Mutating a two-helix minibinder against a DUF4468 protein

The starting design is a 65-residue minibinder whose two helices lie across strands and loops of a DUF4468 domain-containing protein from Bacteroidota. All structures here are computed, and each change in binding is a model's judgement of the variant's interface, with nothing measured.

Target sequence: MKKTIFTALFFASLLIQVRAQSVFTTVPVVNGKVVFQQFIHIDQALTADQRYAMLYKWGKDNYAGNPLLSGIRFDDKAKSITVGSKIELLLPQNSSGVREKVIMNYRFDASITNSGCMLVIRDITYQNSQSSGSAFFPKTFTAEETITPAAISAVSGTDKEFRTNTQKSTLFYLNELYNELSKVFSLNK

Starting binder: ESLEEVLRKLQRKAASFQAFQQEQIEQIEASGKSEEEKAESYAWLRVFAPQYTAMLASELRDFLQ

Predicted starting complex, target first:
């Protein structure tokens, strides 16, 4: 009885302590392109082959199961993976009390380096998942047109709210991806 | 976890990040790319380095609170 209650409180406190570190806090733009790139620290006790085996398994387990949602390529020589992925983002509640949804398409590369792992996320686009209009001609937006500071500054009202909320959910998702990949290389912490 | 242990962990992360930056610089200089392409590669590196450093600072701030 008491051990079970204590264990549940301990797990609940761990969930409360899940304030993820956020490495992506702004949307970077270089030469008109949006690319998120960041370094992931790896325990130096792991060899490059061990690091790649962990990356390989994680990539296969998360991105090889449903070709309608994702695809993965492995480069054993470069010790890297390339993933194309499609996810439904749930936006923050807007001023009308609604949480809109967008479909985000993106690509990332994760590569084992001598010092750790490099994560590169690019080719981000959005589609409205529940908007009106013809499914025959879905409206597609790029990250460059939508979530950059310039894109948000260029509009007002509900359009600005939509772009701001899309940016927030994009950053949240990409930080979760960074944190999940960082955990791949943890030695059972 | 003591403050000393946290600082050691952050030092190791900072050291590995410095090594990573050096690797990237060496790759850029060895690449055979034009000066314009190299400048773009350096611009990307300058964007991402402050973000990593800010994350490490945030980890320390969270510990101290």
């Amino acid at each position: 009885m008491k051990k079970t209650i204590f264990t549940a409180l301990f797990f609940a406190s761990l969930l409360i302590q899940v304030r993820a570190q956020s490495v992506f806090t702004t949307v970077p733009v270089v030469n008109g392109k949006v690319v998120f790139q960041q370094f992931i620290h790896i325990d130096q006790a792991l060899t490059a082959d061990q690091r790649y085996a962990m990356l390989y398994k994680w990539g296969k387990d998360n991105y090889a199961g449903n070709p309608l949602l994702s695809g993965i390529r492995f480069d054993d020589k470069a010790k890297s993976i390339t993933v194309g992925s499609k996810i439904e983002l749930l936006l923050p509640q807007n001023s009308s009390g609604v949480r809109e949804k967008v479909i985000m398409n993106y690509r990332f590369d994760a590569s084992i380096t001598n010092s750790g792992c490099m994560l590169v996320i690019r080719d981000i686009t959005y589609q409205n998942s529940q908007s009106s209009g013809s499914a025959f001609f879905p409206k597609t937006f790029t990250a460059e047109e939508t979530i950059t500071p310039a894109a948000i500054s260029a509009v007002s009202g509900t359009d600005k709210e939509f772009r701001t909320n899309t940016q927030k959910s994009t950053l949240f998702y990409l930080n979760e991806l960074y944190n999940e990949l960082s955990k791949v290389f943890s030695l059972n912490k | 976890e003591s403050l000393e242990e946290v600082l050691r962990k952050l030092q190791r992360k900072a050291a590995s990040f410095q090594a990573f930056q050096q690797e990237q610089i060496e790759q850029i200089e060895a690449s055979g790319k034009s000066e314009e392409e190299k400048a773009e590669s350096y611009a990307w590196l300058r964007v991402f380095a402050p973000q990593y450093t800010a994350m490490l600072a945030s980890e320390l701030r969270d510990f101290l609170q």

On the binder's first helix, Ser16, Phe17 and Phe20 gather around target Phe39, with Phe20 also reaching Met118. Binder Lys13 and Ser16 meet target His41, and binder Glu23 hydrogen bonds to Ser115 in a target loop.

On the second helix, Phe48 lies along target Val35 to Gln37, its backbone hydrogen bonded to Gln38, and Tyr52 rests on target Gln38 and Phe39. Binder Glu40, Trp44 and Val47 face the target loop spanning Pro28 to Val35. Further along, binder Met55 meets target Val23, and binder Glu59 and Asp62 meet target Gln21. Each variant is built on and compared with the working design, the best so far. Mutations always refer to the binder.

Given p.Lys9Arg, the model expects greatly diminished binding. Lys9, on the first helix, only grazes target Lys189, and arginine keeps the charge but finds no lasting partner. The binder shifts: Glu23 loses its hydrogen bonds to target Ser115 and Val47 leaves target Pro28, while Phe48 moves onto target Gln38 and Phe39. Those losses may matter, but the contacts do not explain why so mild a substitution moves the binder. Lys9 stays.

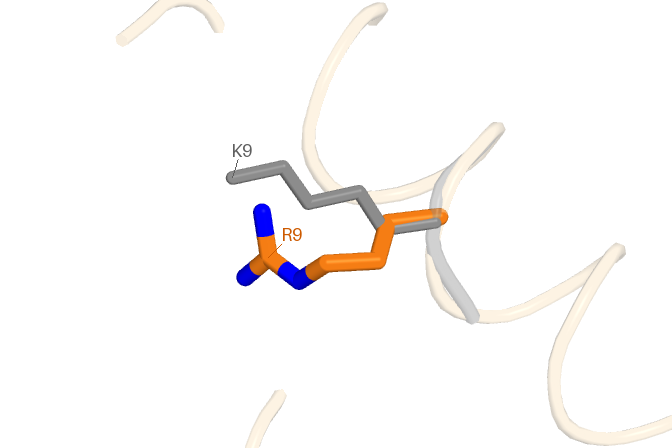
The site of p.Lys9Arg, with the old side chain gray and the new one orange; target residues, blue in these close-ups, are too distant to appear here. These views use one predicted model apiece and draw its polar contacts as dashes; only those that persist from model to model count as bonds in the text.

The mutation p.Val47Ile probably makes little difference to binding. Isoleucine adds one carbon to this second-helix side chain and rests on target Pro28 just as valine does. Elsewhere, binder Glu23 trades its hydrogen bond to the target Ser115 backbone for bonds to Asn114, and binder Phe48 leaves target Val35. The extra bulk seems to offer nothing, and the working design keeps valine.

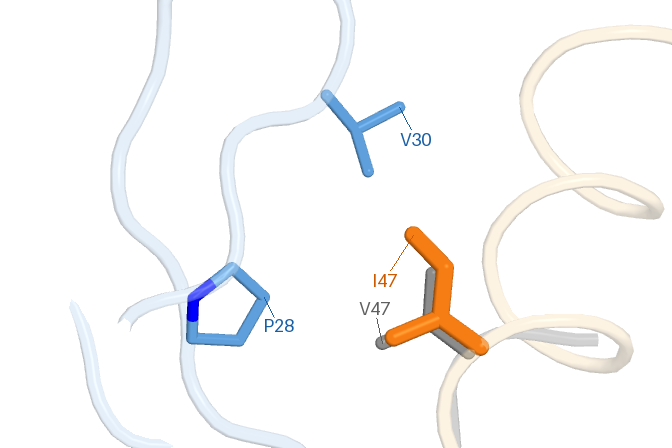
The mutation p.Val47Ile beside target Pro28 and Val30.

With p.Arg12Thr and p.Gln24Phe together, the binder is predicted to bind the target more tightly. Both lie on the first helix. Position 12 only brushes target His41, before and after. Gln24 is at the edge of contact with target Gln37 and Met118, whereas Phe24 settles against Met118, and an aromatic ring is a good partner for methionine's nonpolar side chain. Binder Phe20 also gains contact with target Ser115, and binder Phe48 exchanges target Val35 and Phe36 for Gln38. The new ring is a plausible contributor, though neither mutation is tested alone. Both enter the working design.

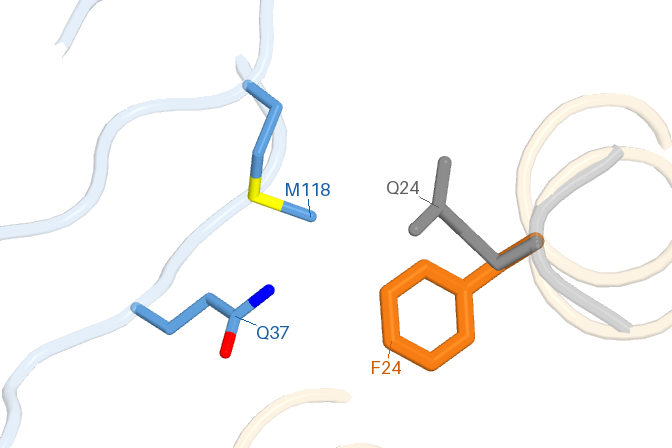
The mutation p.Gln24Phe with target Gln37 and Met118.

Following p.Phe17His and p.Phe20Tyr, the modelled binder binds far more weakly. His17 still touches target Phe39. Tyr20 keeps target Phe39 and Met118 and reaches Thr113, but gives up its packing and backbone hydrogen bond with Ser115. The pose shifts, separating binder Phe24 from target Met118 and breaking the bonds from binder Glu23 to target Ser115 and binder Glu40 to target Asn31. Both mutations add polarity to a hydrophobic cluster, which may be the cost, but their effects cannot be separated. Both phenylalanines stay.

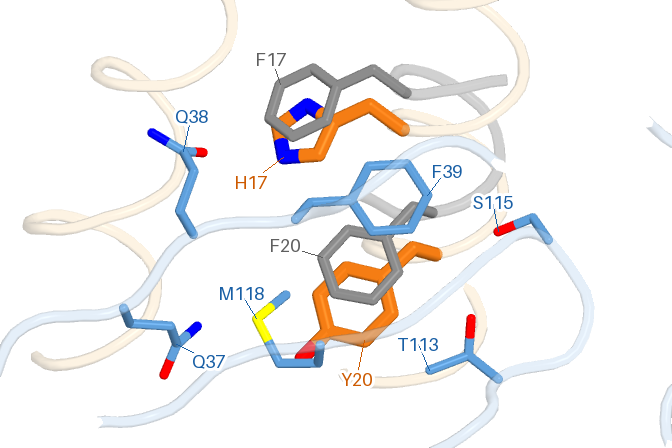
The mutations p.Phe17His and p.Phe20Tyr near target Phe39, Thr113, Ser115 and Met118.

Given p.Ser41Glu, the model expects much poorer binding. Ser41, early in the second helix, has no stable contact with the target, yet with glutamate there the binder can no longer be placed with confidence. A longer, charged side chain might disturb the binder itself, but the contacts offer no explanation. Ser41 is retained.

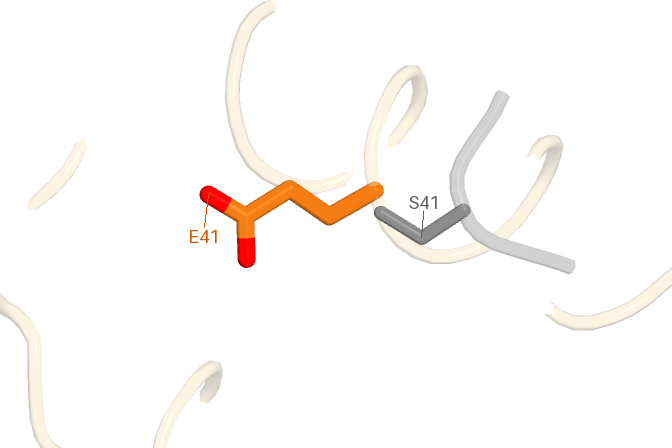
The site of p.Ser41Glu, with no target residue near enough to be drawn.

The mutation p.Asp62Leu probably impairs binding severely. Asp62, near the end of the second helix, touches and hydrogen bonds to target Gln21. Leucine has a similar branched shape but cannot accept a hydrogen bond, and the model finds no reliable arrangement for the complex. This end of the interface may prefer a short, acidic partner for the glutamine amide. Asp62 stays.

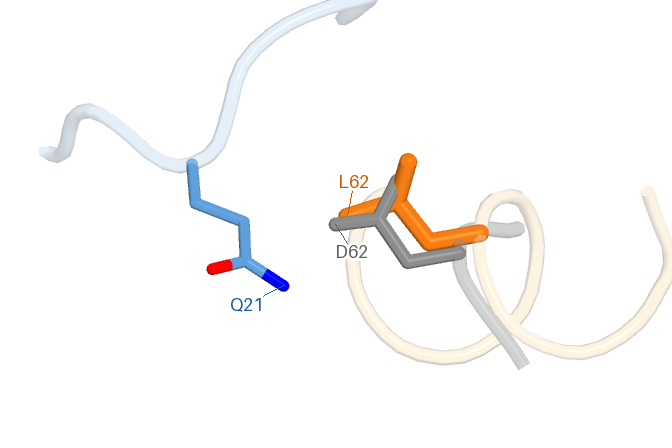
The mutation p.Asp62Leu beside target Gln21.

With p.Phe24Asp and p.Ala57Ser, the binder appears in the prediction to bind far less tightly. Aspartate replaces the ring lying against target Met118 with a small negative group, an unlikely match for methionine. Ala57, on the second helix, makes no regular target contact, though serine is less favorable to a helix. The binder's position becomes uncertain, and either mutation could be responsible. Neither is kept.

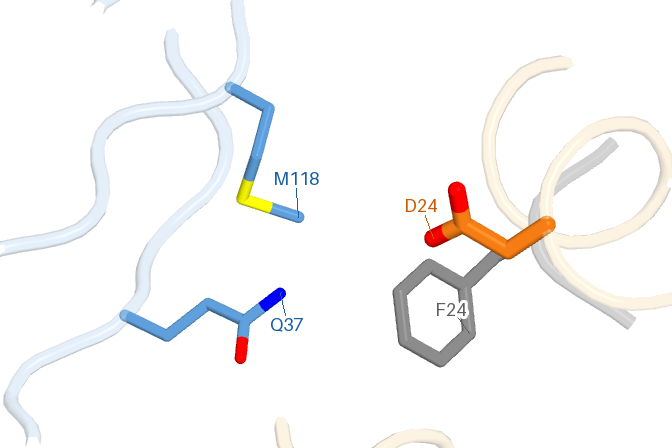
The mutation p.Phe24Asp near target Gln37 and Met118.

Following p.Phe17Glu, computed binding is much weaker. Phe17 lies against target Phe39, ring to ring, and with glutamate the model cannot settle on a pose. The likely problem is that a carboxylate offers little nonpolar surface and is costly to shield from water beside an aromatic ring. The working design keeps Phe17.

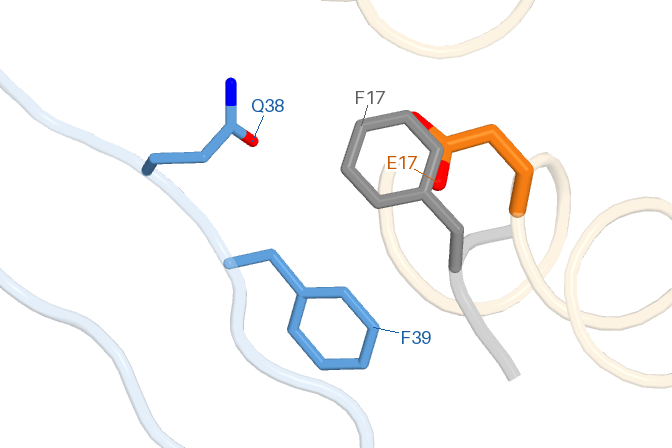
The mutation p.Phe17Glu with target Gln38 and Phe39.

Given p.Phe48His, the model expects binding to fall sharply. In the working design, Phe48 sits in the middle of the second helix against target Gln37, Gln38 and Met118, with its backbone bonded to Gln38. The histidine variant has no dependable placement. Its polar ring may fit this spot poorly, although without a pose that remains a guess. Phe48 stays.

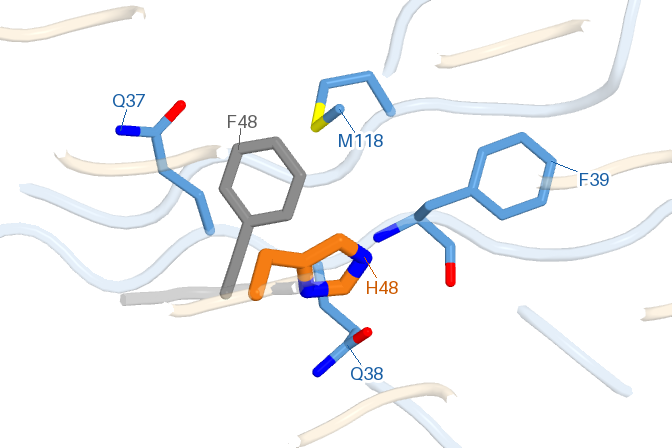
The mutation p.Phe48His among target Gln37, Gln38, Phe39 and Met118.

Together, p.Phe48Ser and p.Thr53Ser probably leave binding about where it is. Ser48 loses the ring's packing but keeps the backbone hydrogen bond to target Gln38 and adds a bond to the backbone of target Gln37. Position 53 has no persistent target contact with either residue. A ring at 48 is thus dispensable in this variant, perhaps because a small hydroxyl can reach the strand backbone in a way histidine cannot. Binder Asp62 also loses its bond to target Gln21, so that bond alone may not explain the leucine result. The working design is unchanged.

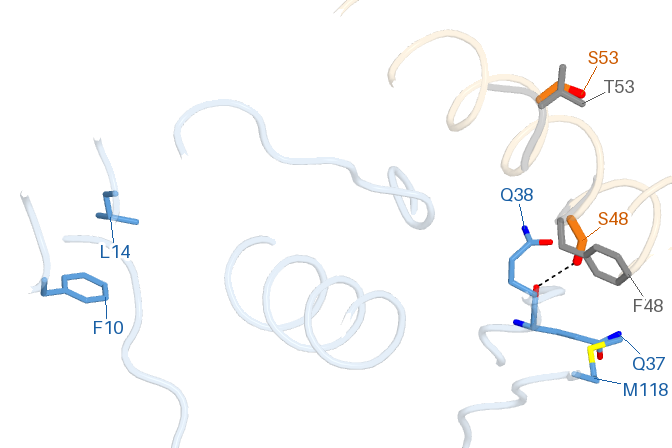
The mutations p.Phe48Ser and p.Thr53Ser, with nearby target residues including Gln37, Gln38 and Met118.

With p.Trp44Arg, the binder is expected to bind the target more tightly. In the working design, Trp44 on the second helix rests only on target Val30. Arginine keeps that contact and extends to Val35 and Gln37. Its long, flexible chain can lie along valines while its polar tip remains in water, which may suit this surface better than a rigid ring. The gain comes despite a like charge close by, target Arg122. Arg44 joins the working design.

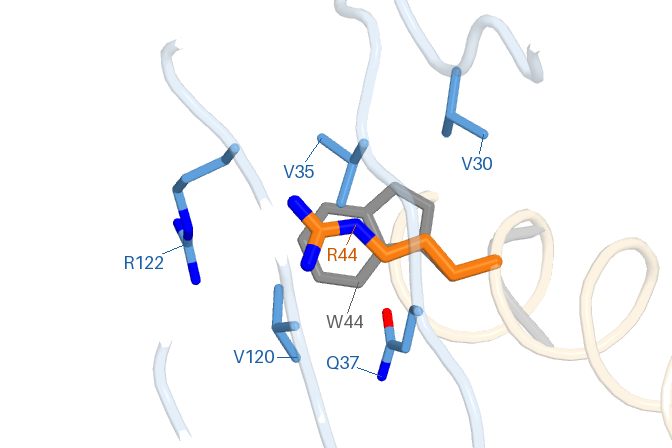
The mutation p.Trp44Arg with target Val30, Val35, Gln37, Val120 and Arg122.

Following p.Tyr52Trp and p.Glu59Tyr, the binder is predicted to bind far more weakly. Both enlarge second-helix residues already touching the target: Tyr52 at Gln38 and Phe39, and Glu59 at Gln21. No convincing pose emerges. Crowding is possible at either site, and position 59 also loses its negative charge, so the cause cannot be assigned. Both mutations are dropped.

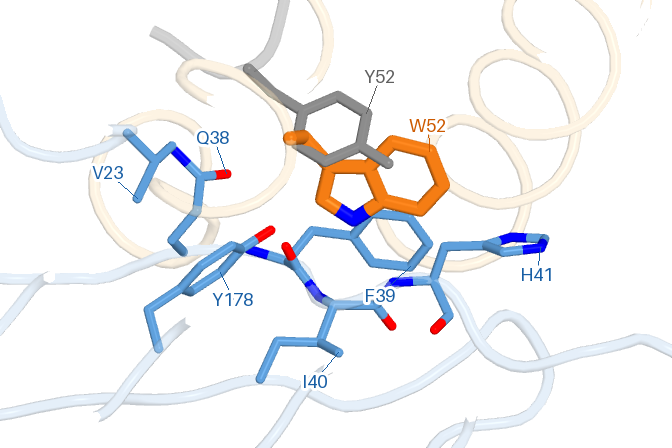
The mutation p.Tyr52Trp near target Val23, Gln38, Phe39, His41 and Tyr178.

Given p.Val47Ile again, now alongside Thr12, Phe24 and Arg44, the model expects greatly reduced binding. Ile47 still touches target Pro28, but the binder shifts. Its Glu59 leaves target Gln21, while its Gln51 reaches target Val23 and its Glu23 bonds to target Thr113. Arg44, one helical turn away, may leave less freedom to accommodate isoleucine, though the contacts do not establish this. A mutation that is neutral in one background can be costly in another. Val47 stays.

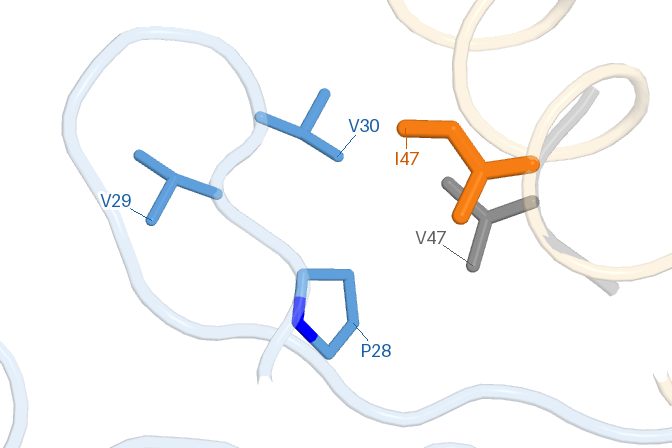
The mutation p.Val47Ile beside target Pro28, Val29 and Val30.

The mutation p.Gln21Leu probably weakens binding greatly. This is the binder's own Gln21, on the first helix, and neither it nor leucine holds a contact with the target. The pose nevertheless changes. Binder Phe20 stops packing against target Ser115 and binder Glu23 loses its hydrogen bonds there, although binder Ser16 gains one. The effect seems indirect, perhaps through the way the binder's helices sit together. Glutamine is retained.

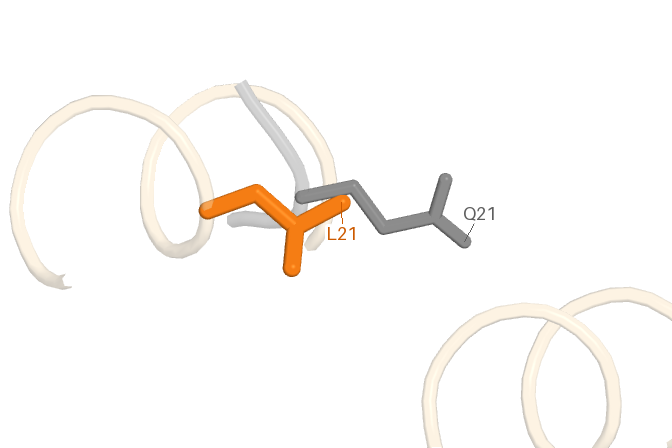
The site of p.Gln21Leu, with no target residue within drawing range.

With p.Ser58Tyr, the modelled binder appears to bind much less tightly. Ser58, late in the second helix, just skims target Gln21. Tyrosine puts a large ring there, and the model loses confidence in where the binder sits. There may be too little room beside this target loop. Ser58 stays.

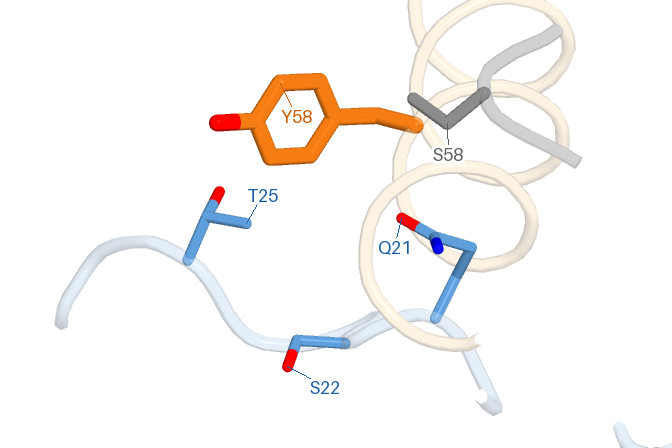
The mutation p.Ser58Tyr near target Gln21, Ser22 and Thr25.

Following p.Gln18Ala and p.Asp62Arg, predicted binding is far weaker. Gln18, on the first helix, has no settled target contact. Arginine replaces the short acid bonded to target Gln21 with a long, positive side chain, and the complex has no trustworthy pose. This agrees with the leucine variant in suggesting a preference for aspartate, but the alanine could also contribute. Neither is carried forward.

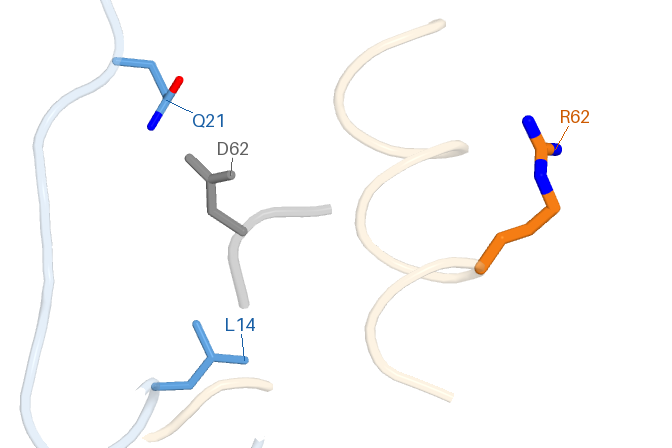
The mutation p.Asp62Arg with target Leu14 and Gln21.

Given p.Phe17Gln, the model expects a steep drop in binding. Glutamine removes the ring that meets target Phe39, and again the binder cannot be reliably positioned. Since glutamine is neutral, charge alone is unlikely to explain the glutamate result, and the loss of hydrophobic packing fits both. Phe17 stays.

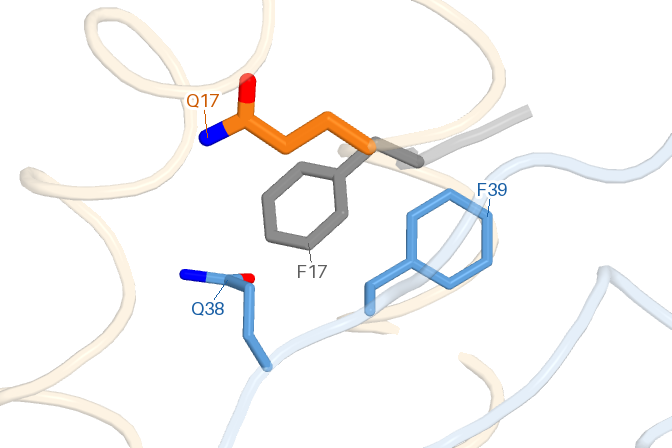
The mutation p.Phe17Gln with target Gln38 and Phe39.

The mutation p.Phe17Asn probably impairs binding heavily. This shorter amide has even less nonpolar surface to offer target Phe39, and it too leaves the pose unresolved. The result supports the inference that this site needs a sizeable hydrophobic side chain. Phe17 is kept.

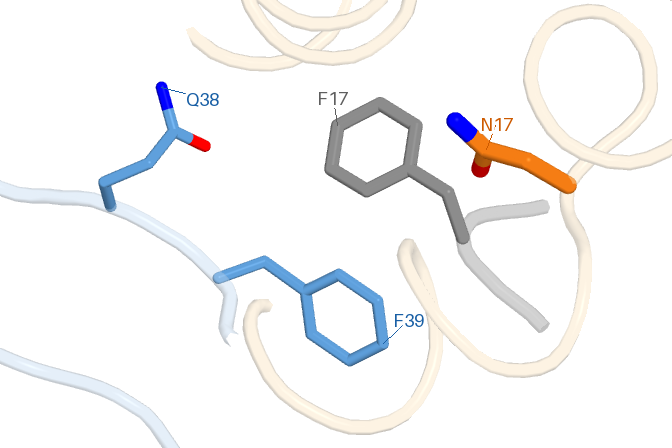
The mutation p.Phe17Asn with target Gln38 and Phe39.

The best design overall carries p.Arg12Thr, p.Gln24Phe and p.Trp44Arg. It is predicted to bind far better than the starting design, with a confidently modelled interface.

Final binder: ESLEEVLRKLQTKAASFQAFQQEFIEQIEASGKSEEEKAESYARLRVFAPQYTAMLASELRDFLQ

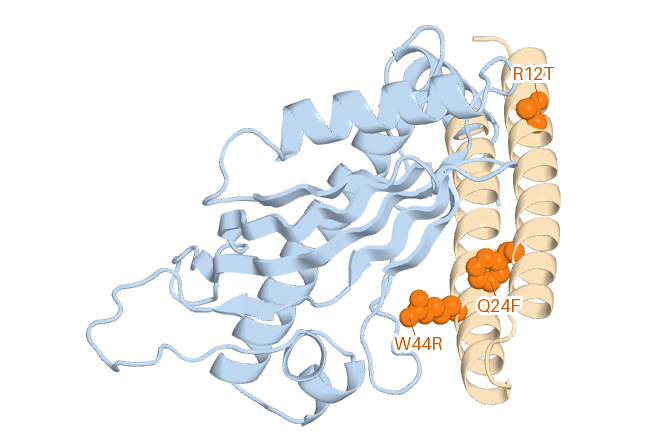
The final complex, with the target pale blue, the binder pale orange and the side chains that differ from the start as orange spheres.

The predictions favor a binder that covers target Phe39 and Met118 with aromatic side chains, supplied here by Phe17, Phe20 and Tyr52. Phenylalanine at 17 has the clearest support, since every polar replacement fares much worse. Phe24 is favored in company with Thr12, though its contact with target Met118 is not a steady feature of the final model. At 48, phenylalanine or, in a paired change, serine serves, and both preserve the backbone hydrogen bond to target Gln38.

Around that core, the predictions favor a long, flexible arginine at 44 across target Val30, Val35 and Gln37, and valine at 47 against target Pro28. Polar residues hold the edges, with binder Ser16 at target His41, Glu23 at target Asn114 and Ser115, Glu40 at target Asn31, and Glu59 and Asp62 at target Gln21. The predictions argue against polar side chains at 17, histidine at 48, tyrosine at 58 and replacing the aspartate at 62. They also advise care at binder positions 9, 21 and 41, where side chains with little or no target contact still have a large effect on predicted binding.